# Fitting a minibinder to a YbaB/EbfC family protein

A leucine set among acidic side chains marks the middle of the binding site on the target, a YbaB/EbfC DNA-binding family protein from Propionibacteriales. Facing it is a helical minibinder of 92 residues.

Target sequence: MGLLDRLRGRGGGGPDPTIVLDLDARREQLQALEQSLDALARLMREREDLMVNPGWRAKITEYDLVAGEAMQLRRGTPTREAILDLAFEVRPAVKGEVPAGLEQVAAQQEDALAAANRLAELLPGERR

Starting binder: DAKEEFEEAADLILEAAKKKGIDLKGPFKEAKKKANSIEDMFTILMVLLIKIARRNPNPEKAEELQDELESGDFKGIDDFGKILDILKKILE

Predicted complex (target, then binder):
């Protein structure tokens, strides 16, 4: 690890700022993720018949916490590592064939997964 | 009281997360606002533990906790000591 790497922020095992984030674009992505997860959690809560299921409640809580993290990162100065960690926490509630009656939840879930995938991708211009 | 014990357990979990570079205090406060029962609070604590386990290269433990949470087996986790035991095992 040479001096040049330290000037570029490659000096150790911590966060590596060698990629220059487009913070305006990343904050917009974080807001979109937060909104998509809030909408997903709301749709899931509307299924009162499923709220007795501990796995259903747990997934709602997971989405609430990820949305809160997205809001926190948006209001601060997100790092590439923090964005990747967050994107990988977005996991589907409905897996495989969509049960009858869960089509709206599955559609909103796809919006949330798409928002997380965009966060995981490097944006044009972020590589120096 | 039970709420005070949950707040104390949450503080320990959040501090452990922060030592791993994970700031979950804000998200916890927002999730807590939506909690309507003691079961909701235990669910929040379990999800926090799962998030720490995933980011502290122990994905097998995170999956075990996720399975317990989804099956409802954590219904017997209604005391402070069990939450702390789980946190301790995650940090091993």
């Amino acid at each position: 690890m040479g001096l040049l790497d330290r000037l570029r922020g490659r000096g150790g095992g911590g966060p590596d700022p060698t990629i220059v984030l487009d913070l305006d674009a990343r904050r917009e992505q974080l807001q979109a993720l937060e909104q998509s997860l809030d909408a997903l959690a709301r749709l899931m809560r509307e299924r009162e018949d499923l709220m007795v299921n501990p796995g259903w409640r747990a997934k709602i809580t997971e989405y609430d916490l990820v949305a809160g993290e997205a809001m926190q990162l948006r209001r601060g100065t997100p790092t590439r590592e923090a964005i990747l960690d967050l994107a990988f926490e977005v996991r589907p509630a409905v897996k495989g064939e969509v049960p009858a009656g869960l089509e709206q939840v599955a559609a909103q879930q796809e919006d949330a997964l798409a928002a997380a995938n965009r966060l995981a991708e490097l944006l044009p211009g972020e590589r120096r | 009281d039970a709420k005070e014990e949950f707040e104390e357990a949450a503080d320990l979990i959040l501090e452990a997360a922060k030592k791993k570079g994970i700031d979950l205090k804000g998200p916890f406060k927002e999730a807590k606002k939506k909690a309507n029962s003691i079961e909701d609070m235990f669910t929040i604590l379990m999800v926090l533990l799962i998030k720490i386990a995933r980011r502290n290269p122990n994905p097998e433990k995170a999956e075990e906790l996720q399975d317990e949470l989804e099956s409802g087996d954590f219904k017997g986790i209604d005391d402070f000591g069990k939450i702390l035991d789980i946190l301790k095992k995650i940090l091993e």

The binder's second and third helices meet around that leucine, the target's Leu65, while its fourth reaches the target's Gly55, Ala58 and Glu62. Every structure and every verdict on binding here comes from computation, not measurement. Each variant is made from the incumbent, the best design so far, and its substitution is carried forward only if it improves on that design.

## Helices 3 and 4 of the binder

Problem. What does E39L do to predicted binding?

Solution. Nothing notable; predicted binding holds steady. The binder's Glu39, on helix 3, only grazes the target's Arg57, whereas leucine rests against it. An arginine's long stem can accommodate a nonpolar neighbour, but the added contact brings no clear gain, and the starting design remains the incumbent.

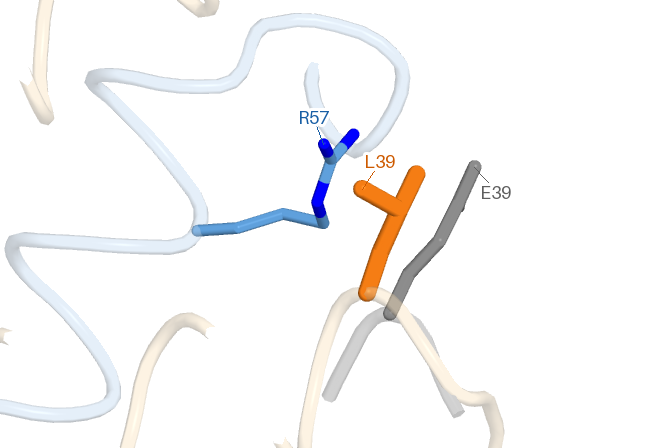
E39L is shown with the old side chain in gray, the new one in orange and the target's Arg57 in blue. Here and below, any dashes link polar atoms that lie close in one sampled model; a bond that most other predictions lack is treated as absent in the text.

Problem. Does the R54N variant hold on to the target more tightly in the model?

Solution. Seemingly not; its modelled grip loosens. The binder's Arg54, on helix 3, forms a salt bridge with the target's Glu89 and lies against the target's Arg91 despite their like charges. The short, neutral asparagine keeps no lasting contact, and the binder's neighbouring Arg55 loses its bridge to the target's Glu69. The lost charge pairing probably outweighs any relief from repulsion.

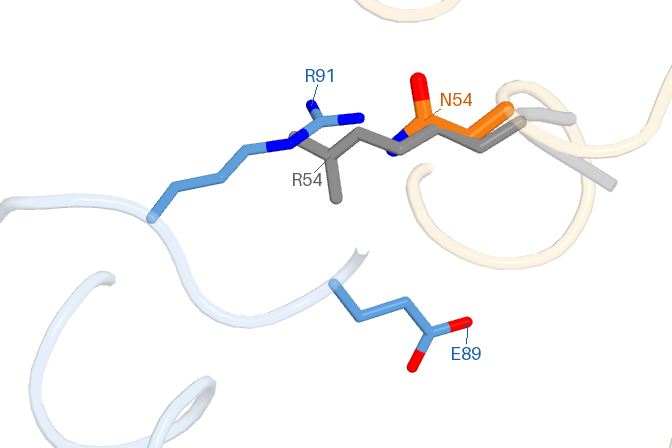
R54N is shown with the target's Glu89 and Arg91.

Problem. Is the target predicted to be bound less tightly after L69M?

Solution. No, about equally tightly, by prediction. At this helix 4 position, leucine and methionine both cover the target's Ala58, as suits nonpolar side chains of similar size. The binder's Glu70 leaves the target's Gly55 and pairs with its Lys59, but also nears its acidic Glu62, so these shifts may cancel.

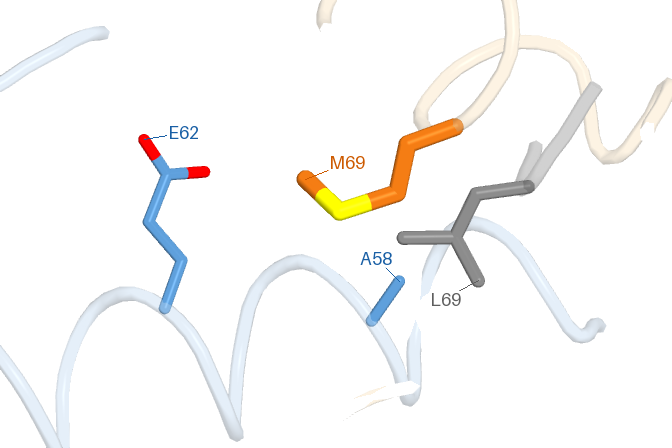
L69M is shown with the target's Ala58 and Glu62.

## The margins of the interface and the helix behind it

Problem. In brief, what is the expected effect of F28L on binding?

Solution. It is expected to have no real effect. The binder's Phe28, on helix 2, only brushes the target's Leu65, and leucine does the same. The binder's Lys34 gains contact with the target's Arg45, to no evident benefit. The aromatic ring seems dispensable.

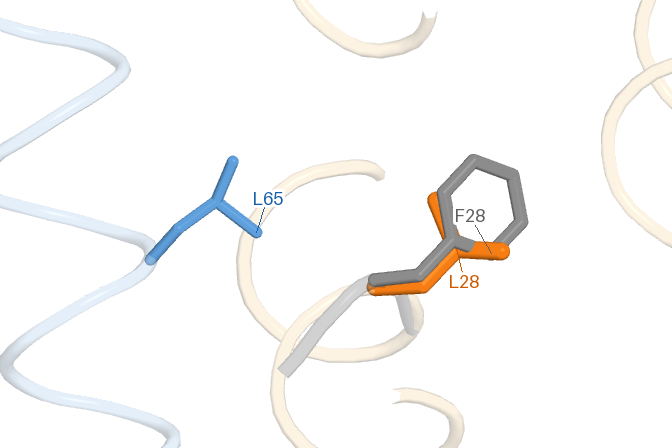
F28L is shown with the target's Leu65.

Problem. Comment on whether E39F favours or disfavours predicted binding.

Solution. It is predicted to do neither. Where glutamate skims the target's Arg57, phenylalanine lies against both that residue and the target's Pro54, a natural partner for a flat ring. Among other shifts, however, the binder's Val47 loses the target's Thr61 and the binder's Leu48 loses the target's Leu65. Contact gained at the edge may be paid for at the centre.

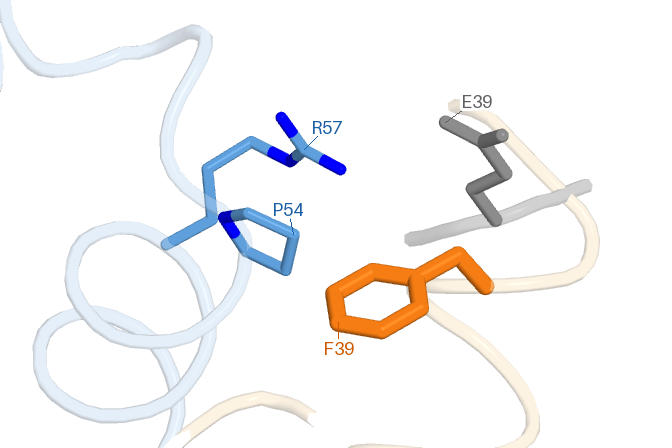
E39F is shown with the target's Pro54 and Arg57.

Problem. What does L14V do to computed binding?

Solution. It weakens computed binding. Neither leucine nor valine at this helix 1 position stays in touch with the target. Even so, the binder's Pro27 and Leu48 lose the target's Leu65, and the binder's Val47 loses the target's Thr61. Gains elsewhere, including a bridge from the binder's Arg55 to the target's Asp85, do not compensate. Valine, smaller and less suited to a helix, may alter the support behind the binding face.

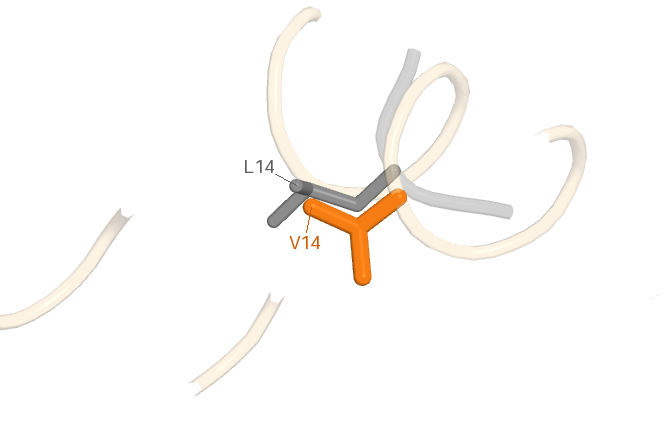
L14V is shown with no target residue close enough to draw.

## The polar flanks on helices 3 and 4

Problem. Is the E70I variant predicted to hold the target more tightly?

Solution. Seemingly not; its predicted grip loosens sharply. The binder's Glu70, on helix 4, sits against the target's Gly55, but with isoleucine the binder cannot be placed reliably, so there are no new contacts to interpret. A branched, nonpolar side chain may fit poorly where a flexible acid lies, though the old contact alone does not explain so large a loss.

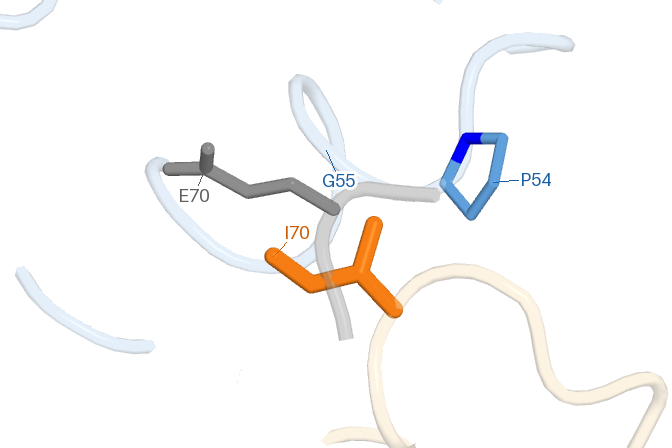
E70I is shown with the target's Pro54 and Gly55.

Problem. In the model, is the target bound less tightly after R55H?

Solution. Yes, it is modelled as less tightly bound. The binder's Arg55, on helix 3, forms salt bridges with the target's Glu69 and Glu89. Histidine, shorter and mostly uncharged at neutral pH, makes only glancing contact with the target's Asp85 and Glu89. This acidic patch appears to call for both reach and positive charge.

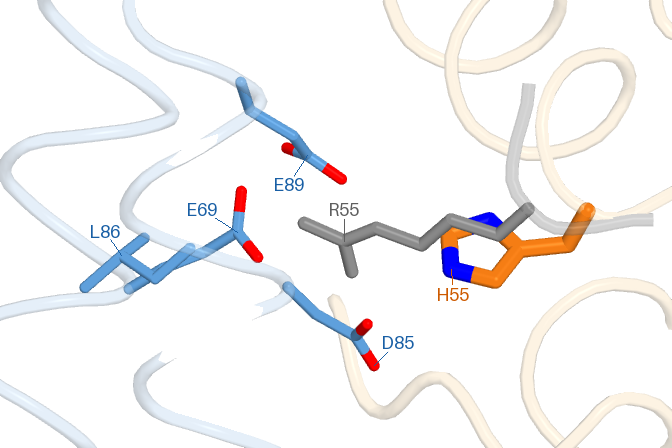
R55H is shown with the target's Glu69, Asp85, Leu86 and Glu89.

Problem. Give a short answer: what effect is S71E expected to have on binding?

Solution. Essentially none is expected. The binder's Ser71, on helix 4, scarcely reaches the target's Pro54, and the same is true of glutamate. The added charge finds no partner, which probably explains why it matters so little.

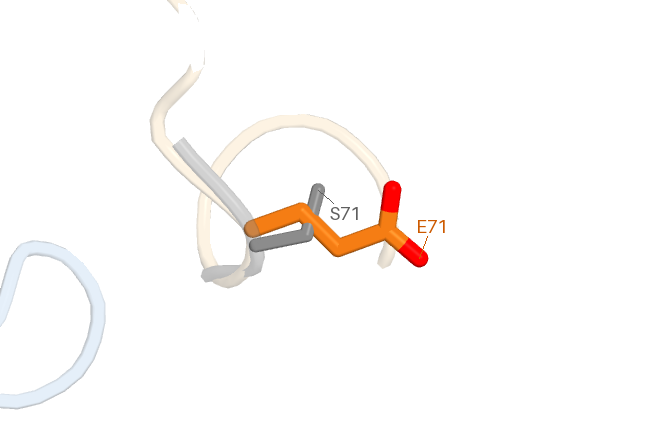
S71E is shown with no target residue near enough to draw.

## Helix 2 and the target's acidic patch

Problem. Does the prediction for F28Y favour or disfavour binding?

Solution. The prediction leans neither way. Tyrosine, like phenylalanine and leucine before it, hardly meets the target's Leu65. The binder's Lys34 gains a salt bridge to the target's Asp38 and contact with its Arg45, without changing the verdict. Binder position 28 looks too marginal for these substitutions to count.

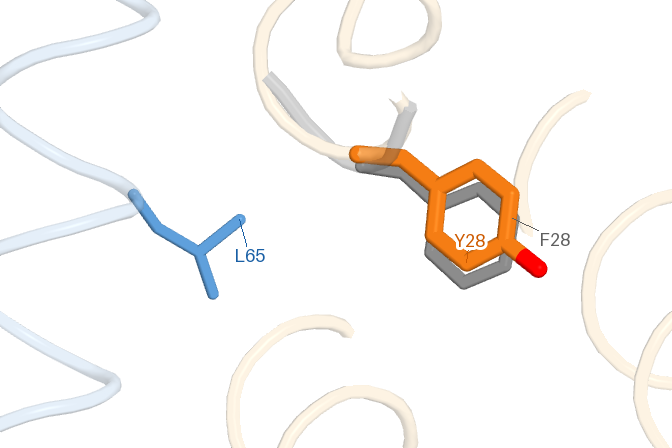
F28Y is shown with the target's Leu65.

Problem. What does R54Q do to predicted binding?

Solution. It greatly weakens predicted binding. Glutamine gives up arginine's bridge to the target's Glu89 and only grazes its Arg91, while the binder's Leu24 parts from the target's Glu69. Both neutral amides thus fall short, suggesting that the positive charge matters. The contacts do not clearly show why glutamine fares worse than asparagine.

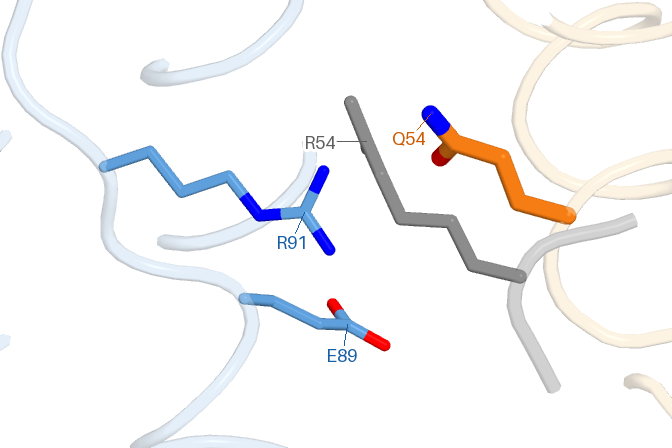
R54Q is shown with the target's Glu89 and Arg91.

Problem. Does the modelled L24K variant hold on to the target more tightly?

Solution. Seemingly not; its modelled grip is far looser. The binder's Leu24, on helix 2, leans on the target's Glu69. Lysine might seem a good partner for that acid, yet the variant yields no trustworthy arrangement of the complex. Perhaps leucine's nonpolar bulk helps to seat helix 2 in a way that a charged side chain cannot.

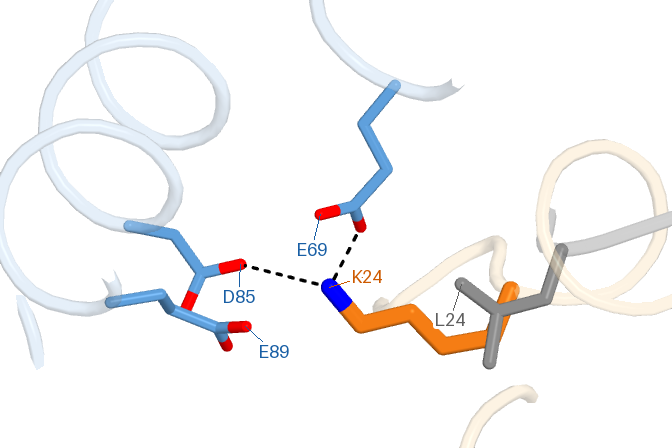
L24K is shown with the target's Glu69, Asp85 and Glu89.

Problem. Is the target expected to be bound less tightly after E30D?

Solution. No, it is expected to be bound about as tightly. The binder's Glu30, on helix 2, lies against the target's Met71, which the shorter aspartate scarcely reaches. The binder's Arg55 meanwhile gains contact with the target's Asp85. Either the loss is minor or the gain offsets it. The starting design is still the incumbent.

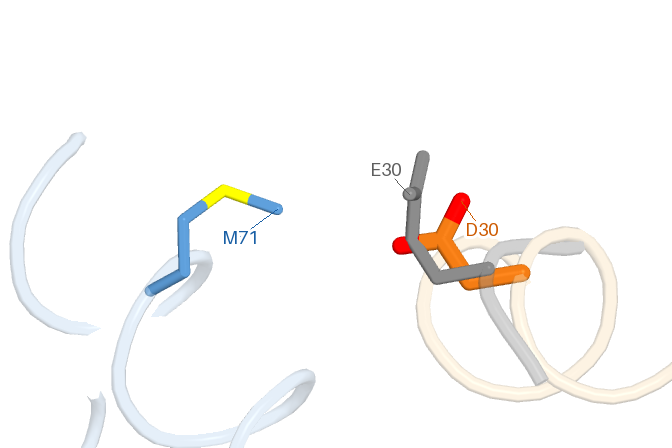
E30D is shown with the target's Met71.

## Along the target's central helix

Problem. Briefly, what is the expected effect of V47L on binding?

Solution. It is expected to enhance binding, and this variant becomes the incumbent. The binder's Val47, on helix 3, touches the target's Thr61, Glu62 and Leu65; leucine keeps Thr61 and Glu62. On helix 2, the binder's Pro27 gains the target's Gln72, the binder's Glu30 gains the target's Gly68, and the binder's Lys34 moves from the target's like-charged Arg45 to pair with its Asp38.

Some contacts lapse, including that of the binder's Leu24 with the target's Glu69. The longer nonpolar side chain may help by adjusting how the whole binder sits, since it adds no partner of its own.

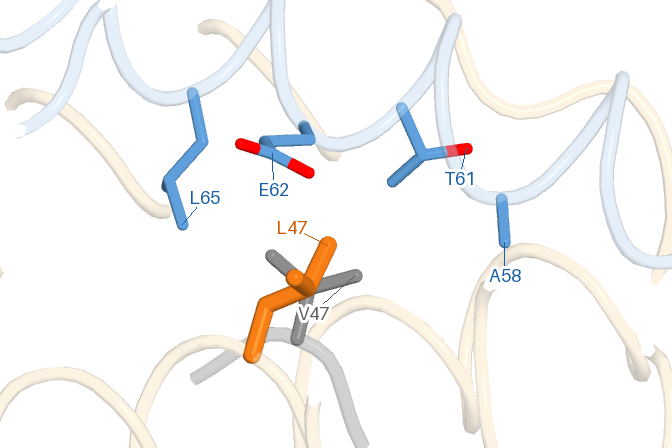
V47L is shown with the target's Ala58, Thr61, Glu62 and Leu65.

Problem. Comment on whether L47K favours or disfavours computed binding.

Solution. It strongly disfavours computed binding, so the binder keeps Leu47. Lysine forms salt bridges with the target's Glu62 and Glu89 and touches its Leu65, but gives up leucine's contact with its Thr61. The binder's Pro27 and Leu48 also lose the target's Gln72 and Leu65, respectively. Stripping water from a charge in mid-interface probably costs more than the new bridges return.

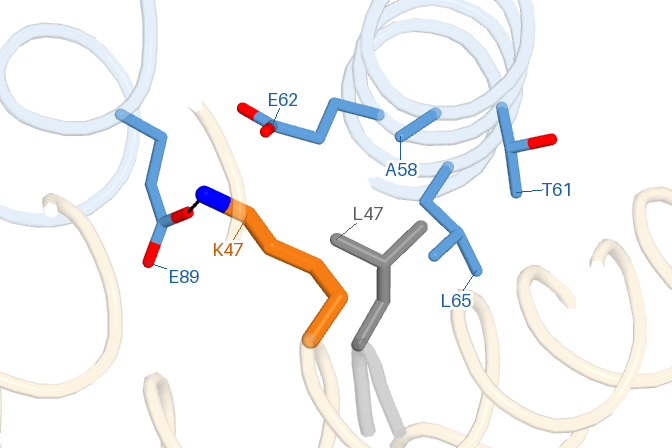
L47K is shown with the target's Ala58, Thr61, Glu62, Leu65 and Glu89.

Problem. What does E30Y do to modelled binding?

Solution. Nothing notable; modelled binding holds steady, and the substitution is not kept. The binder's Glu30 touches the target's Gly68 and Met71. Tyrosine retains these, adds the target's Ala67 and hydrogen-bonds to its Glu34 and Asp38. Elsewhere, the binder's Leu69 gains the target's Ala58, but the binder's Leu48 loses the target's Leu65 and the binder's Glu70 loses a bridge to the target's Lys95. The gains and losses may simply balance.

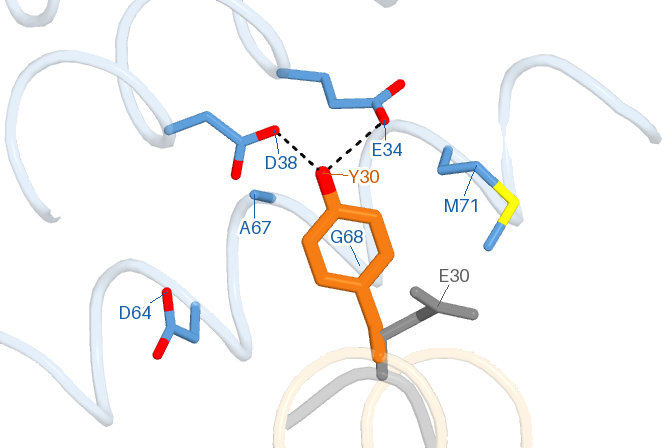
E30Y is shown with the target's Glu34, Asp38, Asp64, Ala67, Gly68 and Met71.

Problem. Is the A31V variant predicted to hold on to the target more tightly?

Solution. Seemingly yes; its predicted grip tightens, and V47L+A31V becomes the incumbent. The binder's Ala31, on helix 2, touches the target's Leu65, and valine extends this contact to the target's Asp64. The binder's Leu24 and Leu69 regain the target's Glu69 and Ala58, respectively, although the binder's Glu30 leaves the target's Gly68 and the binder's Lys34 loses its bridge to the target's Asp38. Valine's extra methyl groups plausibly fill space that alanine leaves open.

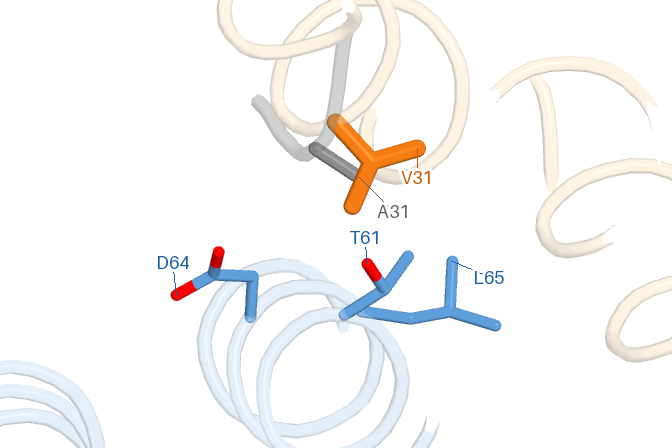
A31V is shown with the target's Thr61, Asp64 and Leu65.

Problem. By prediction, is the target bound less tightly after L47S?

Solution. Yes, it is predicted to be bound far less tightly. Leucine presses on the target's Thr61 and Glu62, whereas the small, polar serine only skims that surface. Other losses include the binder's Thr43 contact with the target's Ala58 and the hydrogen bond from the binder's Gln66 to the target's Glu62. Taken with valine and lysine, this suggests that the position needs both bulk and nonpolar character.

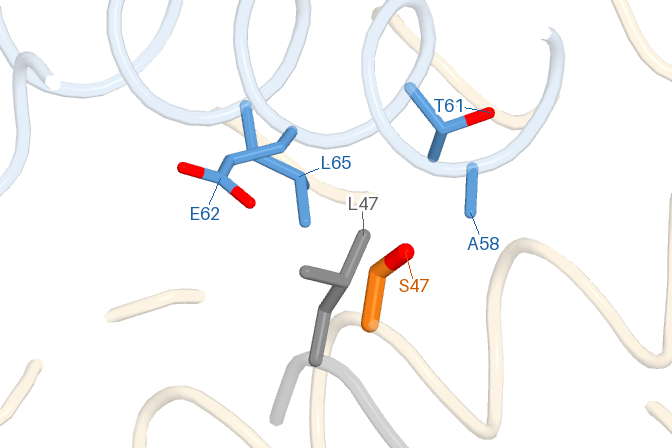
L47S is shown with the target's Ala58, Thr61, Glu62 and Leu65.

Problem. What is the expected effect of L49V on binding?

Solution. No appreciable effect is expected, and the incumbent stands. Neither leucine nor valine at this helix 3 position has a sustained contact with the target. The binder's Arg55 gains a bridge to the target's Glu69 and contact with its Asp85, while the binder's Phe74 leaves the target's Pro54, apparently an even exchange.

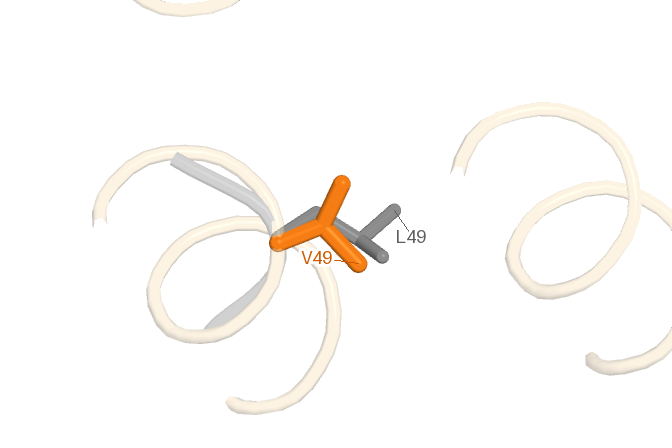
L49V is shown with no target residue close enough to draw.

## The whole interface

The best design overall is V47L+A31V. It is predicted to bind far better than the starting design, and its interface is modelled with confidence.

Final binder: DAKEEFEEAADLILEAAKKKGIDLKGPFKEVKKKANSIEDMFTILMLLLIKIARRNPNPEKAEELQDELESGDFKGIDDFGKILDILKKILE

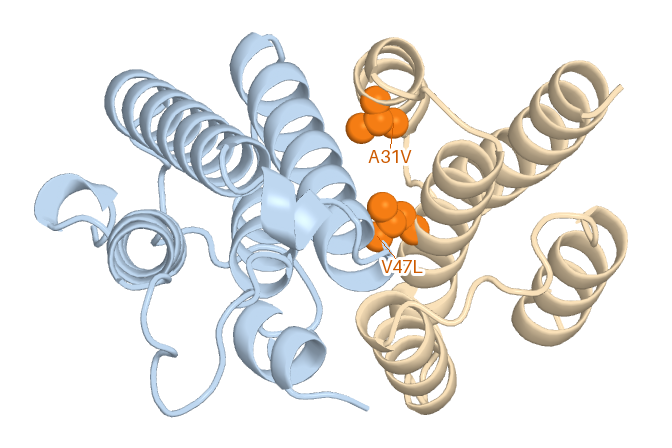
The final complex is shown with the target in pale blue, the binder in pale orange and the side chains changed by V47L+A31V as orange spheres.

At the centre, the predictions favour nonpolar side chains fitted to the target's helix from Thr61 to Leu65: leucine at binder position 47 and valine at 31, with Leu24 retained further along. On the flanks, they favour keeping the binder's charges. Its Lys51, Arg54 and Arg55 face the region of the target's Glu69, Asp85 and Glu89, although in the final model Arg54 rests on the target's Arg91 without its original bridge. The binder's Glu70 ends up paired with the target's Lys59 and Lys95.

The substitutions tried at binder positions 28, 30, 39, 49, 69 and 71 make little predicted difference, even when they add contacts. The predictions argue against lysine at binder positions 24 or 47, however acidic the surroundings, and against a small polar residue at 47, shorter neutral replacements for Arg54 or Arg55, isoleucine at 70, and trimming Leu14 to valine behind the interface.